How does a binder cover exposed aromatic rings without stranding the charged and polar groups around them? That is the problem at this largely helical site on a DNA-packaging protein from Lactobacillus. Rings favor close nonpolar company, while polar groups need either water or a partner. The binder is a nanobody of 116 residues.

Target sequence: MSIKSLLTTVEPEDLQDVKNFCKVDGDLEDQEITGMMLSARRDIIGQVGDRIDDFFDDNWNFKYAVWLKTYHSYNNRDTSSNAMTFEIQDTYNSTINAMKDDYRYRVWLEDKENDHDDGERNEN

Starting nanobody: QLQLVESGGGLVQAGGSLRLSCTASGSTFIMGWFRQGPGKEREFVAIIIVEFGTTYYVDSVKGRFTISRDNAKNTLYLQMNSLKSEDTAVYYCAATRTFKPFFGYWGKGTRVTVSS

Predicted structure:
Amino acid sequence: MSIKSLLTTVEPEDLQDVKNFCKVDGDLEDQEITGMMLSARRDIIGQVGDRIDDFFDDNWNFKYAVWLKTYHSYNNRDTSSNAMTFEIQDTYNSTINAMKDDYRYRVWLEDKENDHDDGERNEN
Amino acid sequence: QLQLVESGGGLVQAGGSLRLSCTASGSTFIMGWFRQGPGKEREFVAIIIVEFGTTYYVDSVKGRFTISRDNAKNTLYLQMNSLKSEDTAVYYCAATRTFKPFFGYWGKGTRVTVSS
């Protein structure tokens, strides 16, 4: 899935995963939850990087970060309250930091692969 | 000192089914299954967030594998249906004791071999 698609479109399966995490039944809030998910994706991708189009495919840390951020947004949409707990916010930040580290390594590999355009794309 | 013990691996023909089990000796926040095939890196298969019951699967197993948990037995399951030769691997149970998704507790693994 391209980064352009991630920033514009939430697939029905991804929406259902977040709804399960947030304990939401029914479809009445689908548009609002979709907007929260897109906002979360934009925040995470903006912090991590966007040079590698498939970096976020099958990426558990990305999925989990989106779920945490959306959960926070969903539970605070009506009110003043509940900022993400310190534990959840620390987890969100730690998960993004892990992706940043991984991203920098993948950029290094892509730059090495471009210098050797001969099929070494799976090299560590 | 959290201990994770897997069972249920074995030899099965392609198209067949297996159910893996993992018993945990204490409380967990996230549990999951990882696998390592011959000559490959260990890869994510499926997880469950214990408190929320929410699951997530790698794309290659969606629709074929189901992760679940029996809270009374403190046991994690992986139901594997429509098995393919590429599912051949040692399967590891893993867990966290916090919300952080960095798995620090691992079982010794159970071998699954899918013959064609």
């Amino acid at each position: 899935m391209s980064i352009k698609s991630l920033l514009t479109t939430v697939e029905p399966e991804d929406l259902q995963d977040v709804k399960n995490f947030c304990k939401v039944d029914g479809d009445l809030e689908d548009q609002e939850i979709t907007g929260m998910m897109l906002s979360a994706r934009r925040d995470i991708i903006g912090q991590v990087g966007d040079r590698i189009d498939d970096f976020f495919d099958d990426n558990w840390n990305f999925k989990y970060a989106v779920w945490l951020k959306t959960y926070h947004s969903y539970n605070n949409r009506d009110t003043s309250s509940n900022a993400m707990t310190f534990e959840i916010q620390d987890t969100y930040n730690s998960t993004i930091n892990a992706m940043k580290d991984d991203y920098r390594y993948r950029v290094w590999l892509e730059d090495k692969e471009n210098d050797h355009d001969d099929g070494e794309r799976n090299e560590n | 000192q959290l201990q994770l013990v897997e069972s249920g691996g074995g030899l099965v023909q392609a198209g067949g089914s297996l159910r893996l089990s993992c018993t945990a000796s204490g409380s967990t926040f996230i549990m999951g299954w990882f696998r390592q095939g011959p000559g490959k890196e260990r890869e994510f298969v499926a997880i469950i967030i214990v408190e929320f019951g929410t699951t997530y699967y790698v794309d290659s197993v969606k629709g074929r594998f189901t992760i679940s948990r029996d809270n009374a037995k403190n046991t994690l399951y992986l139901q594997m249906n429509s098995l393919k030769s590429e599912d051949t691997a040692v399967y590891y149970c893993a867990a966290t004791r916090t919300f952080k998704p960095f798995f620090g507790y691992w079982g010794k693994g159970t071998r699954v071999t899918v013959s064609s």

Numbering runs sequentially along each chain and follows no antibody scheme. Every structure and every effect on binding described here comes from computation, with no experiment behind it. Each round makes one or two swaps in the template, the best design so far, which at first is the starting nanobody.

Round 1 makes Phe99Ser and Phe102Asn in the binder's CDR3 loop, and predicted binding is essentially unchanged. Ser99 keeps the backbone hydrogen bond to target Tyr64 and forms a hydrogen bond with target Thr91, where the ring used to rest. Asn102 gives up contact with target Ser94 and Ala98. A gain may offset a loss, but the pair cannot be separated. Neither swap is kept.

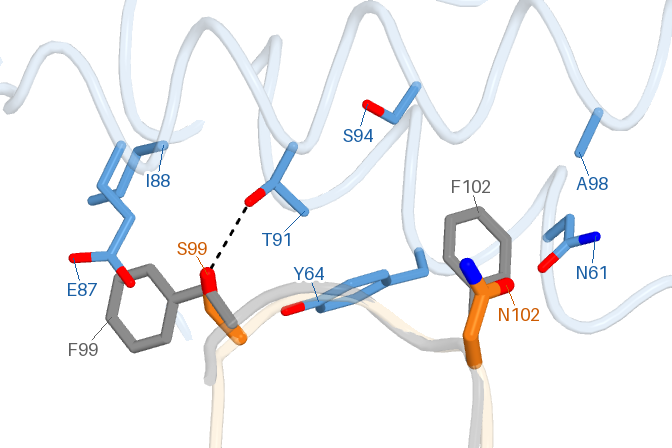
Phe99Ser and Phe102Asn, with old side chains gray, new ones orange, and target residues including Tyr64, Thr91, Ser94 and Ala98 blue. In every panel, a dashed line is a polar contact in that particular model; a bond that most other predictions lack is treated as absent in the text.

Round 2, Phe52Met in CDR2, has no clear effect on predicted binding. Phenylalanine lies against target Phe21, Lys23 and Tyr71, whereas methionine reaches only Phe21, and binder Ile49 loses target Trp60. These lost contacts appear to be worth little. The template stands.

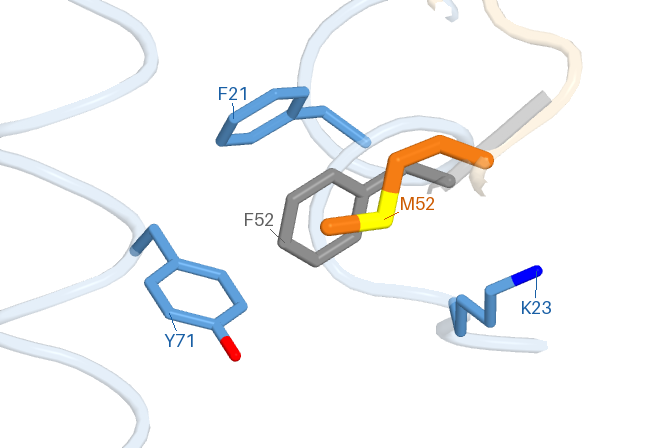
Phe52Met beside target Phe21, Lys23 and Tyr71.

In round 3, Thr55Glu with Tyr56Gln is predicted to weaken binding greatly. In the template, Tyr56 lies across target Trp60, Lys63 and Trp67, while Thr55 grazes target Asp17 and Trp67. The variant cannot be placed reliably, so its contacts are unknown. Removing a ring from the tryptophans and putting an acid near Asp17 are both plausible costs.

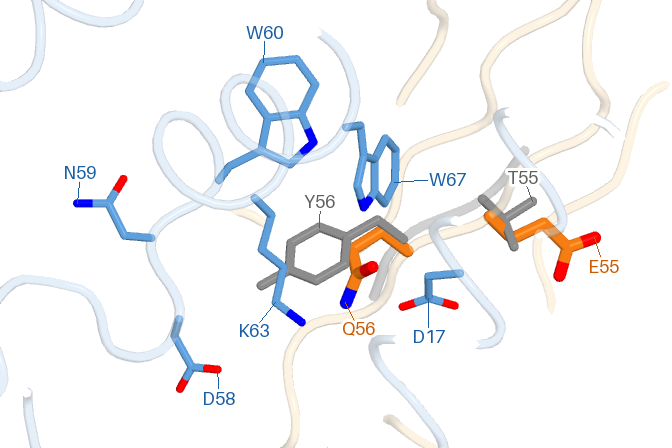
Thr55Glu and Tyr56Gln with target Asp17, Trp60, Lys63 and Trp67.

Round 4 tries Phe103Leu, which is predicted to weaken binding. Binder Phe103 only brushes target Trp60, and the leucine variant has no dependable bound structure. Contacts do not explain the loss, though the ring might support the shape of CDR3.

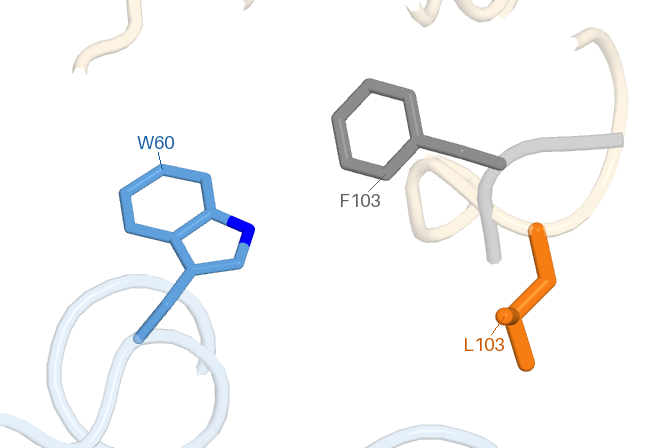
Phe103Leu near target Trp60.

With Thr54Ile in round 5, predicted binding holds level. Isoleucine keeps threonine's contacts with target Phe21 and Trp67 and adds Asn20. Elsewhere, binder Phe102 gains target Thr95, but binder Ile49, Phe52 and Asp59 lose packing against target Trp60, Phe21 and Asp58, respectively. The changes seem to cancel, and Thr54 stays.

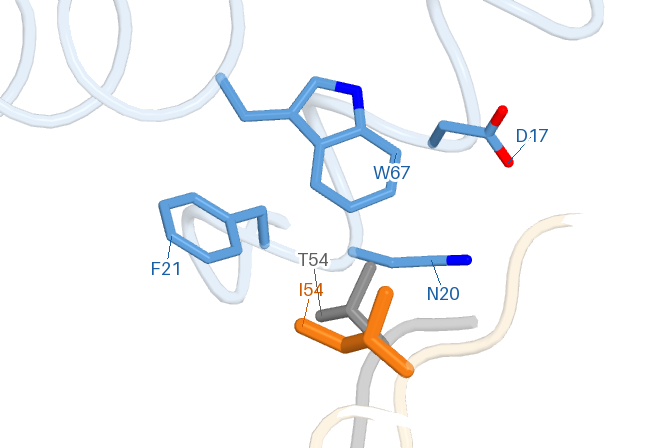
Thr54Ile among target Asp17, Asn20, Phe21 and Trp67.

Round 6 makes Phe99Met, and the swap is predicted to strengthen binding. The backbone hydrogen bond to target Tyr64 and the contact with Thr91 persist, and methionine also reaches target Glu87 and Ile88. A flexible nonpolar chain can probably follow this helix surface better than a rigid ring, and it extends farther than the serine of round 1. Met99 enters the template.

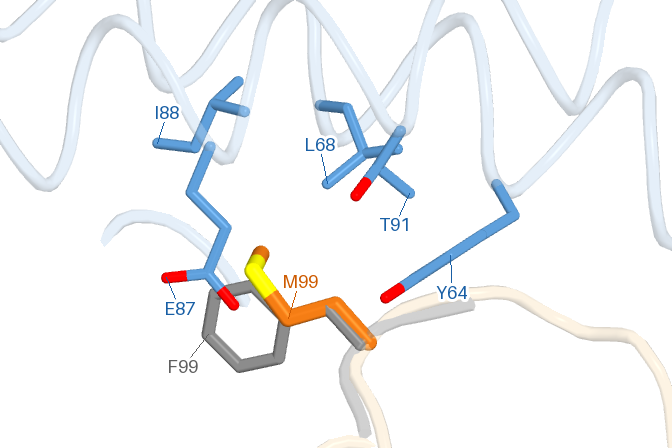
Phe99Met with target Tyr64, Glu87, Ile88 and Thr91.

Round 7 pairs Lys100Pro with Phe102Trp and is predicted to weaken binding sharply. Template Lys100 forms a salt bridge with target Asp90 and leans on Thr91 and Ser94, while binder Phe102 covers target Ser94 and Ala98. No trustworthy placement emerges for the variant. Proline removes the charge and restricts the backbone, and tryptophan needs more room, so either could be responsible.

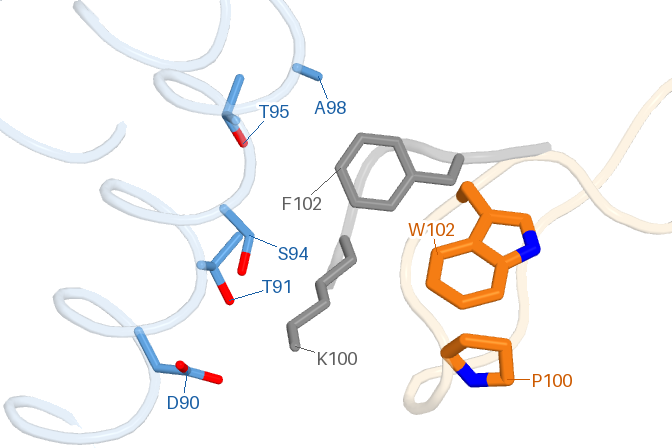
Lys100Pro and Phe102Trp, with the variant laid onto the earlier design's pose, near target Asp90, Thr91, Ser94 and Ala98.

Phe29Leu and Ile49Tyr, in round 8, are predicted to weaken binding severely. Binder Ile49 sits among target Phe21, Tyr64 and Trp67, whereas Phe29, in CDR1, hardly meets Tyr64. The variant's position is uncertain. A tyrosine may crowd that aromatic cluster, although a structural role for Phe29 cannot be excluded.

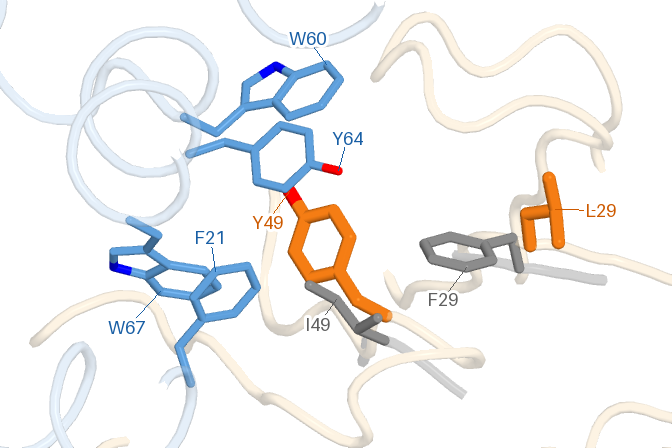
Phe29Leu and Ile49Tyr with target Phe21, Trp60, Tyr64 and Trp67.

Round 9 combines Ile47Leu and Phe103Gln, and the prediction is much weaker binding. Both original residues face target Trp60, Ile47 closely and Phe103 marginally, and the new contacts cannot be assigned with confidence. Given round 4, losing Phe103 is a reasonable suspect, but leucine's different branching may also matter.

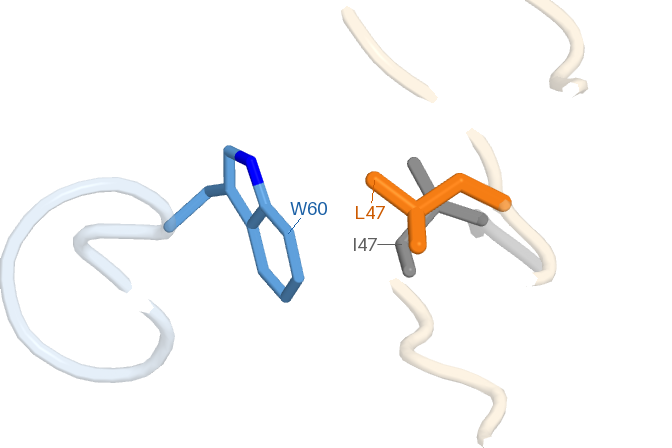
Ile47Leu beside target Trp60.

In round 10, Thr54Val and Lys100Ser together are predicted to strengthen binding. Valine has threonine's shape with a methyl in place of the hydroxyl, which may suit the neighboring target Trp67. It keeps that contact and trades target Phe21 for Asn20. Ser100 abandons the salt bridge to target Asp90 and only skims Thr91. Meanwhile binder Ile30 gains target Trp60, binder Phe44 gains target Asp58, and binder Phe52 leaves target Tyr71.

The salt bridge thus looks dispensable, as exposed ones often are because water competes for both charges. Neither swap earns the credit alone, and both join the template.

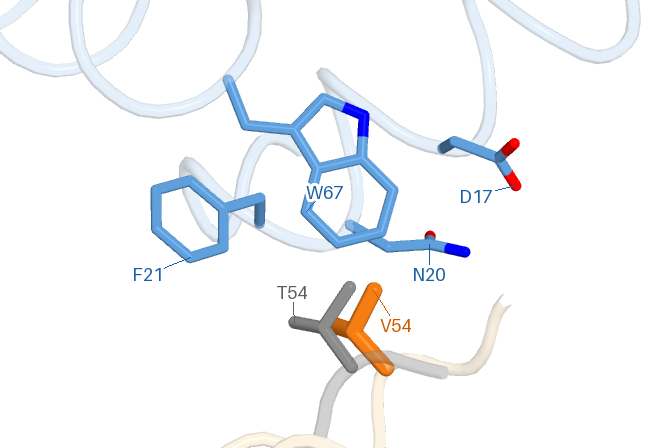
Thr54Val with target Asp17, Asn20, Phe21 and Trp67.

Round 11 brings Ile47Val and Phe102His, a pair predicted to weaken binding. Val47 still meets target Trp60, but His102 does not hold the phenylalanine's place against target Ser94 and Ala98, and binder Phe44 loses target Asp58. As in round 1, a more polar residue at 102 lets go of this helix. That may be the cost here, although round 1 shows no net penalty and the shorter Val47 could contribute.

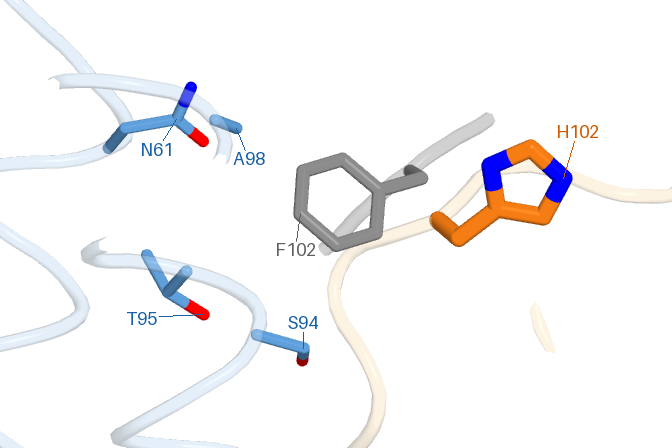
Phe102His near target Asn61, Ser94, Thr95 and Ala98.

For round 12 the swaps are Ile49Val and Phe52His, and they are predicted to strengthen binding. Valine draws back from target Phe21, Tyr64 and Trp67. Histidine loses target Lys23 but stays against Phe21 and hydrogen bonds to its backbone, which a phenylalanine side chain cannot do. Elsewhere, binder Tyr56 gains a hydrogen bond to the backbone of target Asn59, binder Pro101 gains a backbone hydrogen bond to target Trp60, and binder Val54 reaches target Asp17, while binder Phe44 loses Trp60.

Less bulk at 49 may let the surrounding groups settle into better geometry, though the two effects are not isolated. Both swaps are carried forward.

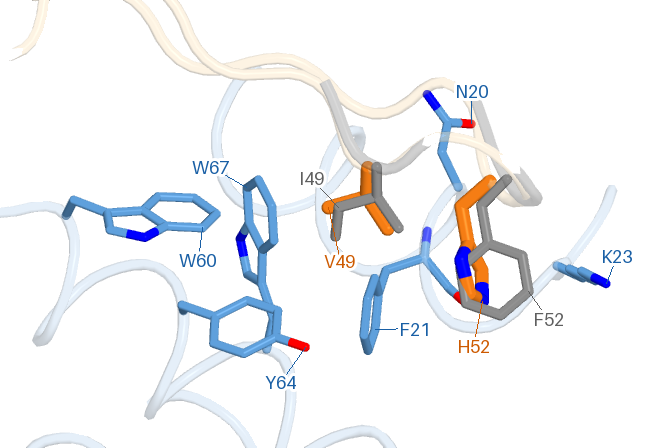
Ile49Val and Phe52His with target Phe21, Lys23, Trp60, Tyr64 and Trp67.

Round 13, Tyr56Gln with Ser100Thr, is predicted to weaken binding by a wide margin. Gln56 still touches target Trp60 and Lys63 but lacks the hydrogen bond to Asn59. Target Asp58 also loses its packing with binder Phe44 and Val58 and its backbone hydrogen bond with binder Asp59. Thr100, like serine, scarcely reaches target Thr91. Read with round 3, this suggests that Tyr56 anchors the binder beside this target loop.

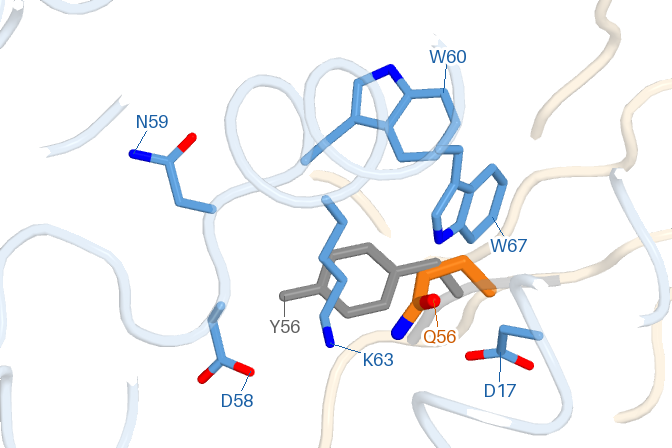
Tyr56Gln with target Asp58, Asn59, Trp60 and Lys63.

Thr55Pro and Phe102Arg follow in round 14, and predicted binding weakens steeply. Arginine leaves target Ala98 and keeps only a glancing contact with Ser94, while binder Pro101 loses both its hydrogen bond and its packing with target Trp60. Position 55 has little target contact before or after, but proline could distort the strand next to binder Tyr56. Either swap may do the damage.

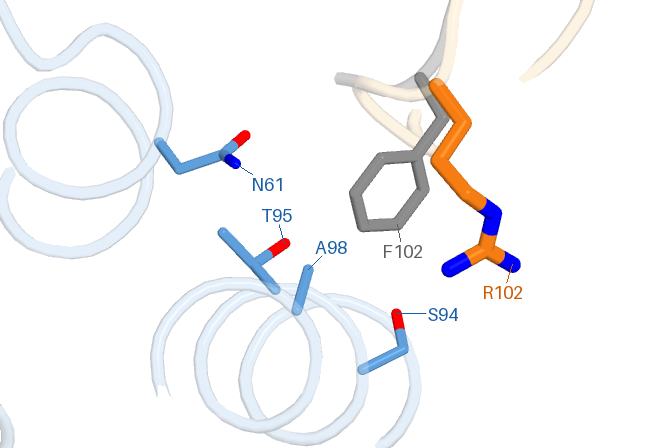
Phe102Arg near target Asn61, Ser94, Thr95 and Ala98.

Round 15 tests His52Thr alone, leaving predicted binding about where it was. Threonine loses the hydrogen bond and close contact with target Phe21 and sits loosely near Asn20, Phe21 and Lys23. This cautions against crediting round 12 to histidine's hydrogen bond: a visible contact need not be a valuable one. The template keeps His52.

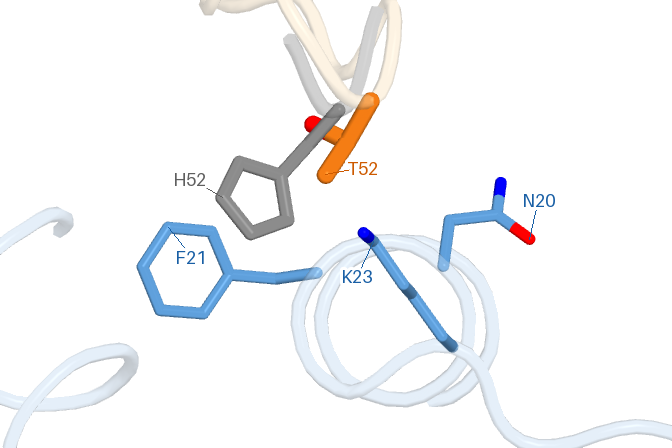
His52Thr beside target Asn20, Phe21 and Lys23.

In round 16, His52Arg plus Met99Tyr is predicted to weaken binding. The nanobody adopts a different pose, in which Arg52 exchanges target Phe21 for a salt bridge with Asp17. Position 99 leaves target Tyr64, Glu87 and Ile88 to rest on Lys23 and make a backbone hydrogen bond to Tyr71. The new contacts apparently do not repay the loss of the old arrangement.

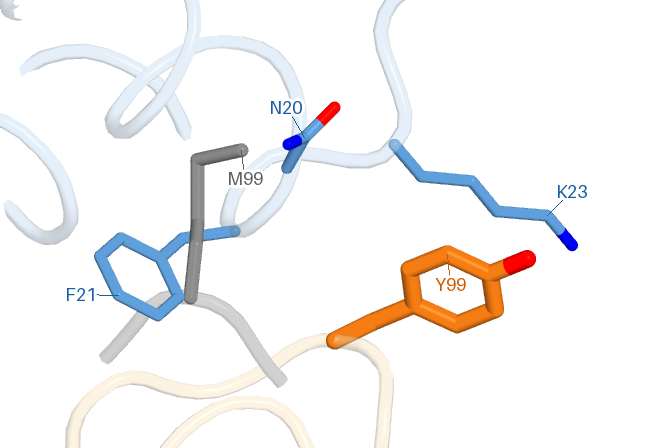
Met99Tyr, with the old binder laid onto the new pose, near target Asn20, Phe21 and Lys23.

Round 17 makes Ile47Tyr and Pro101Trp, which are predicted to weaken binding drastically. In the template both residues lie against target Trp60, and Pro101 also makes its backbone hydrogen bond there and touches target Tyr64 and Thr95. The variant has no credible placement. Two large rings probably overfill this closely fitted region, and losing proline may loosen CDR3.

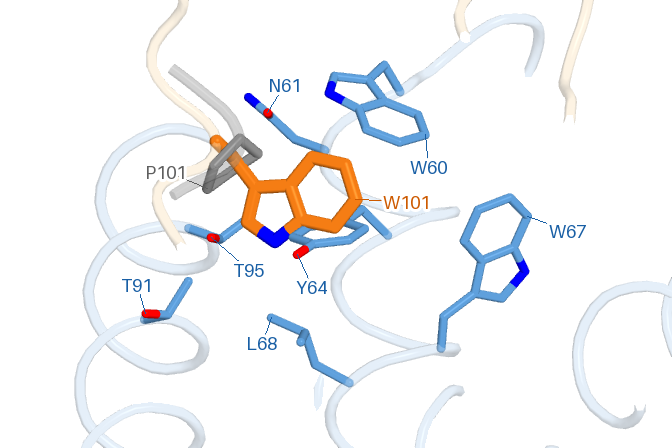
Pro101Trp, with the variant laid onto the earlier design's pose, among target Trp60, Tyr64 and Thr95.

The best design overall is the template from round 12, which carries Ile49Val, Phe52His, Thr54Val, Phe99Met and Lys100Ser. It is predicted to bind far more strongly than the starting nanobody, and its interface is modelled with confidence.

Final nanobody: QLQLVESGGGLVQAGGSLRLSCTASGSTFIMGWFRQGPGKEREFVAIIVVEHGVTYYVDSVKGRFTISRDNAKNTLYLQMNSLKSEDTAVYYCAATRTMSPFFGYWGKGTRVTVSS

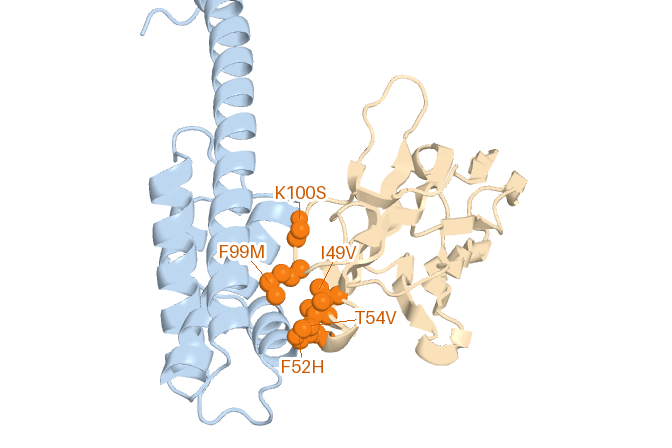
The whole final complex, with the target pale blue, the binder pale orange, and side chains that differ from the start as orange spheres.

The predictions favor a binder that surrounds target Trp60 and Tyr64 with compact nonpolar side chains, here Ile30, Ile47 and Pro101. They favor tyrosine at binder position 56, where it both covers target Trp60 and Lys63 and hydrogen bonds to the backbone of Asn59. Along the target helix from Glu87 to Ala98, they prefer a flexible methionine at binder position 99 and phenylalanine at 102, with Phe103 retained nearby. Valines at 49 and 54 and serine at 100 belong to favored pairs of swaps, while position 52 tolerates several chemistries. At the edges, binder Glu51 and Lys62 form salt bridges with target Lys23 and Glu13, and binder Phe44, Val58 and Asp59 meet target Asp58, though no swap tests these positions directly.

The predictions disfavor replacing Phe103. On the less direct evidence of paired swaps, they also disfavor large rings at binder positions 47, 49 and 101, tyrosine at 99, new prolines at 55 and 100, glutamine at 56, and histidine, arginine or tryptophan at 102. On this aromatic surface, they reward close fit over added bulk.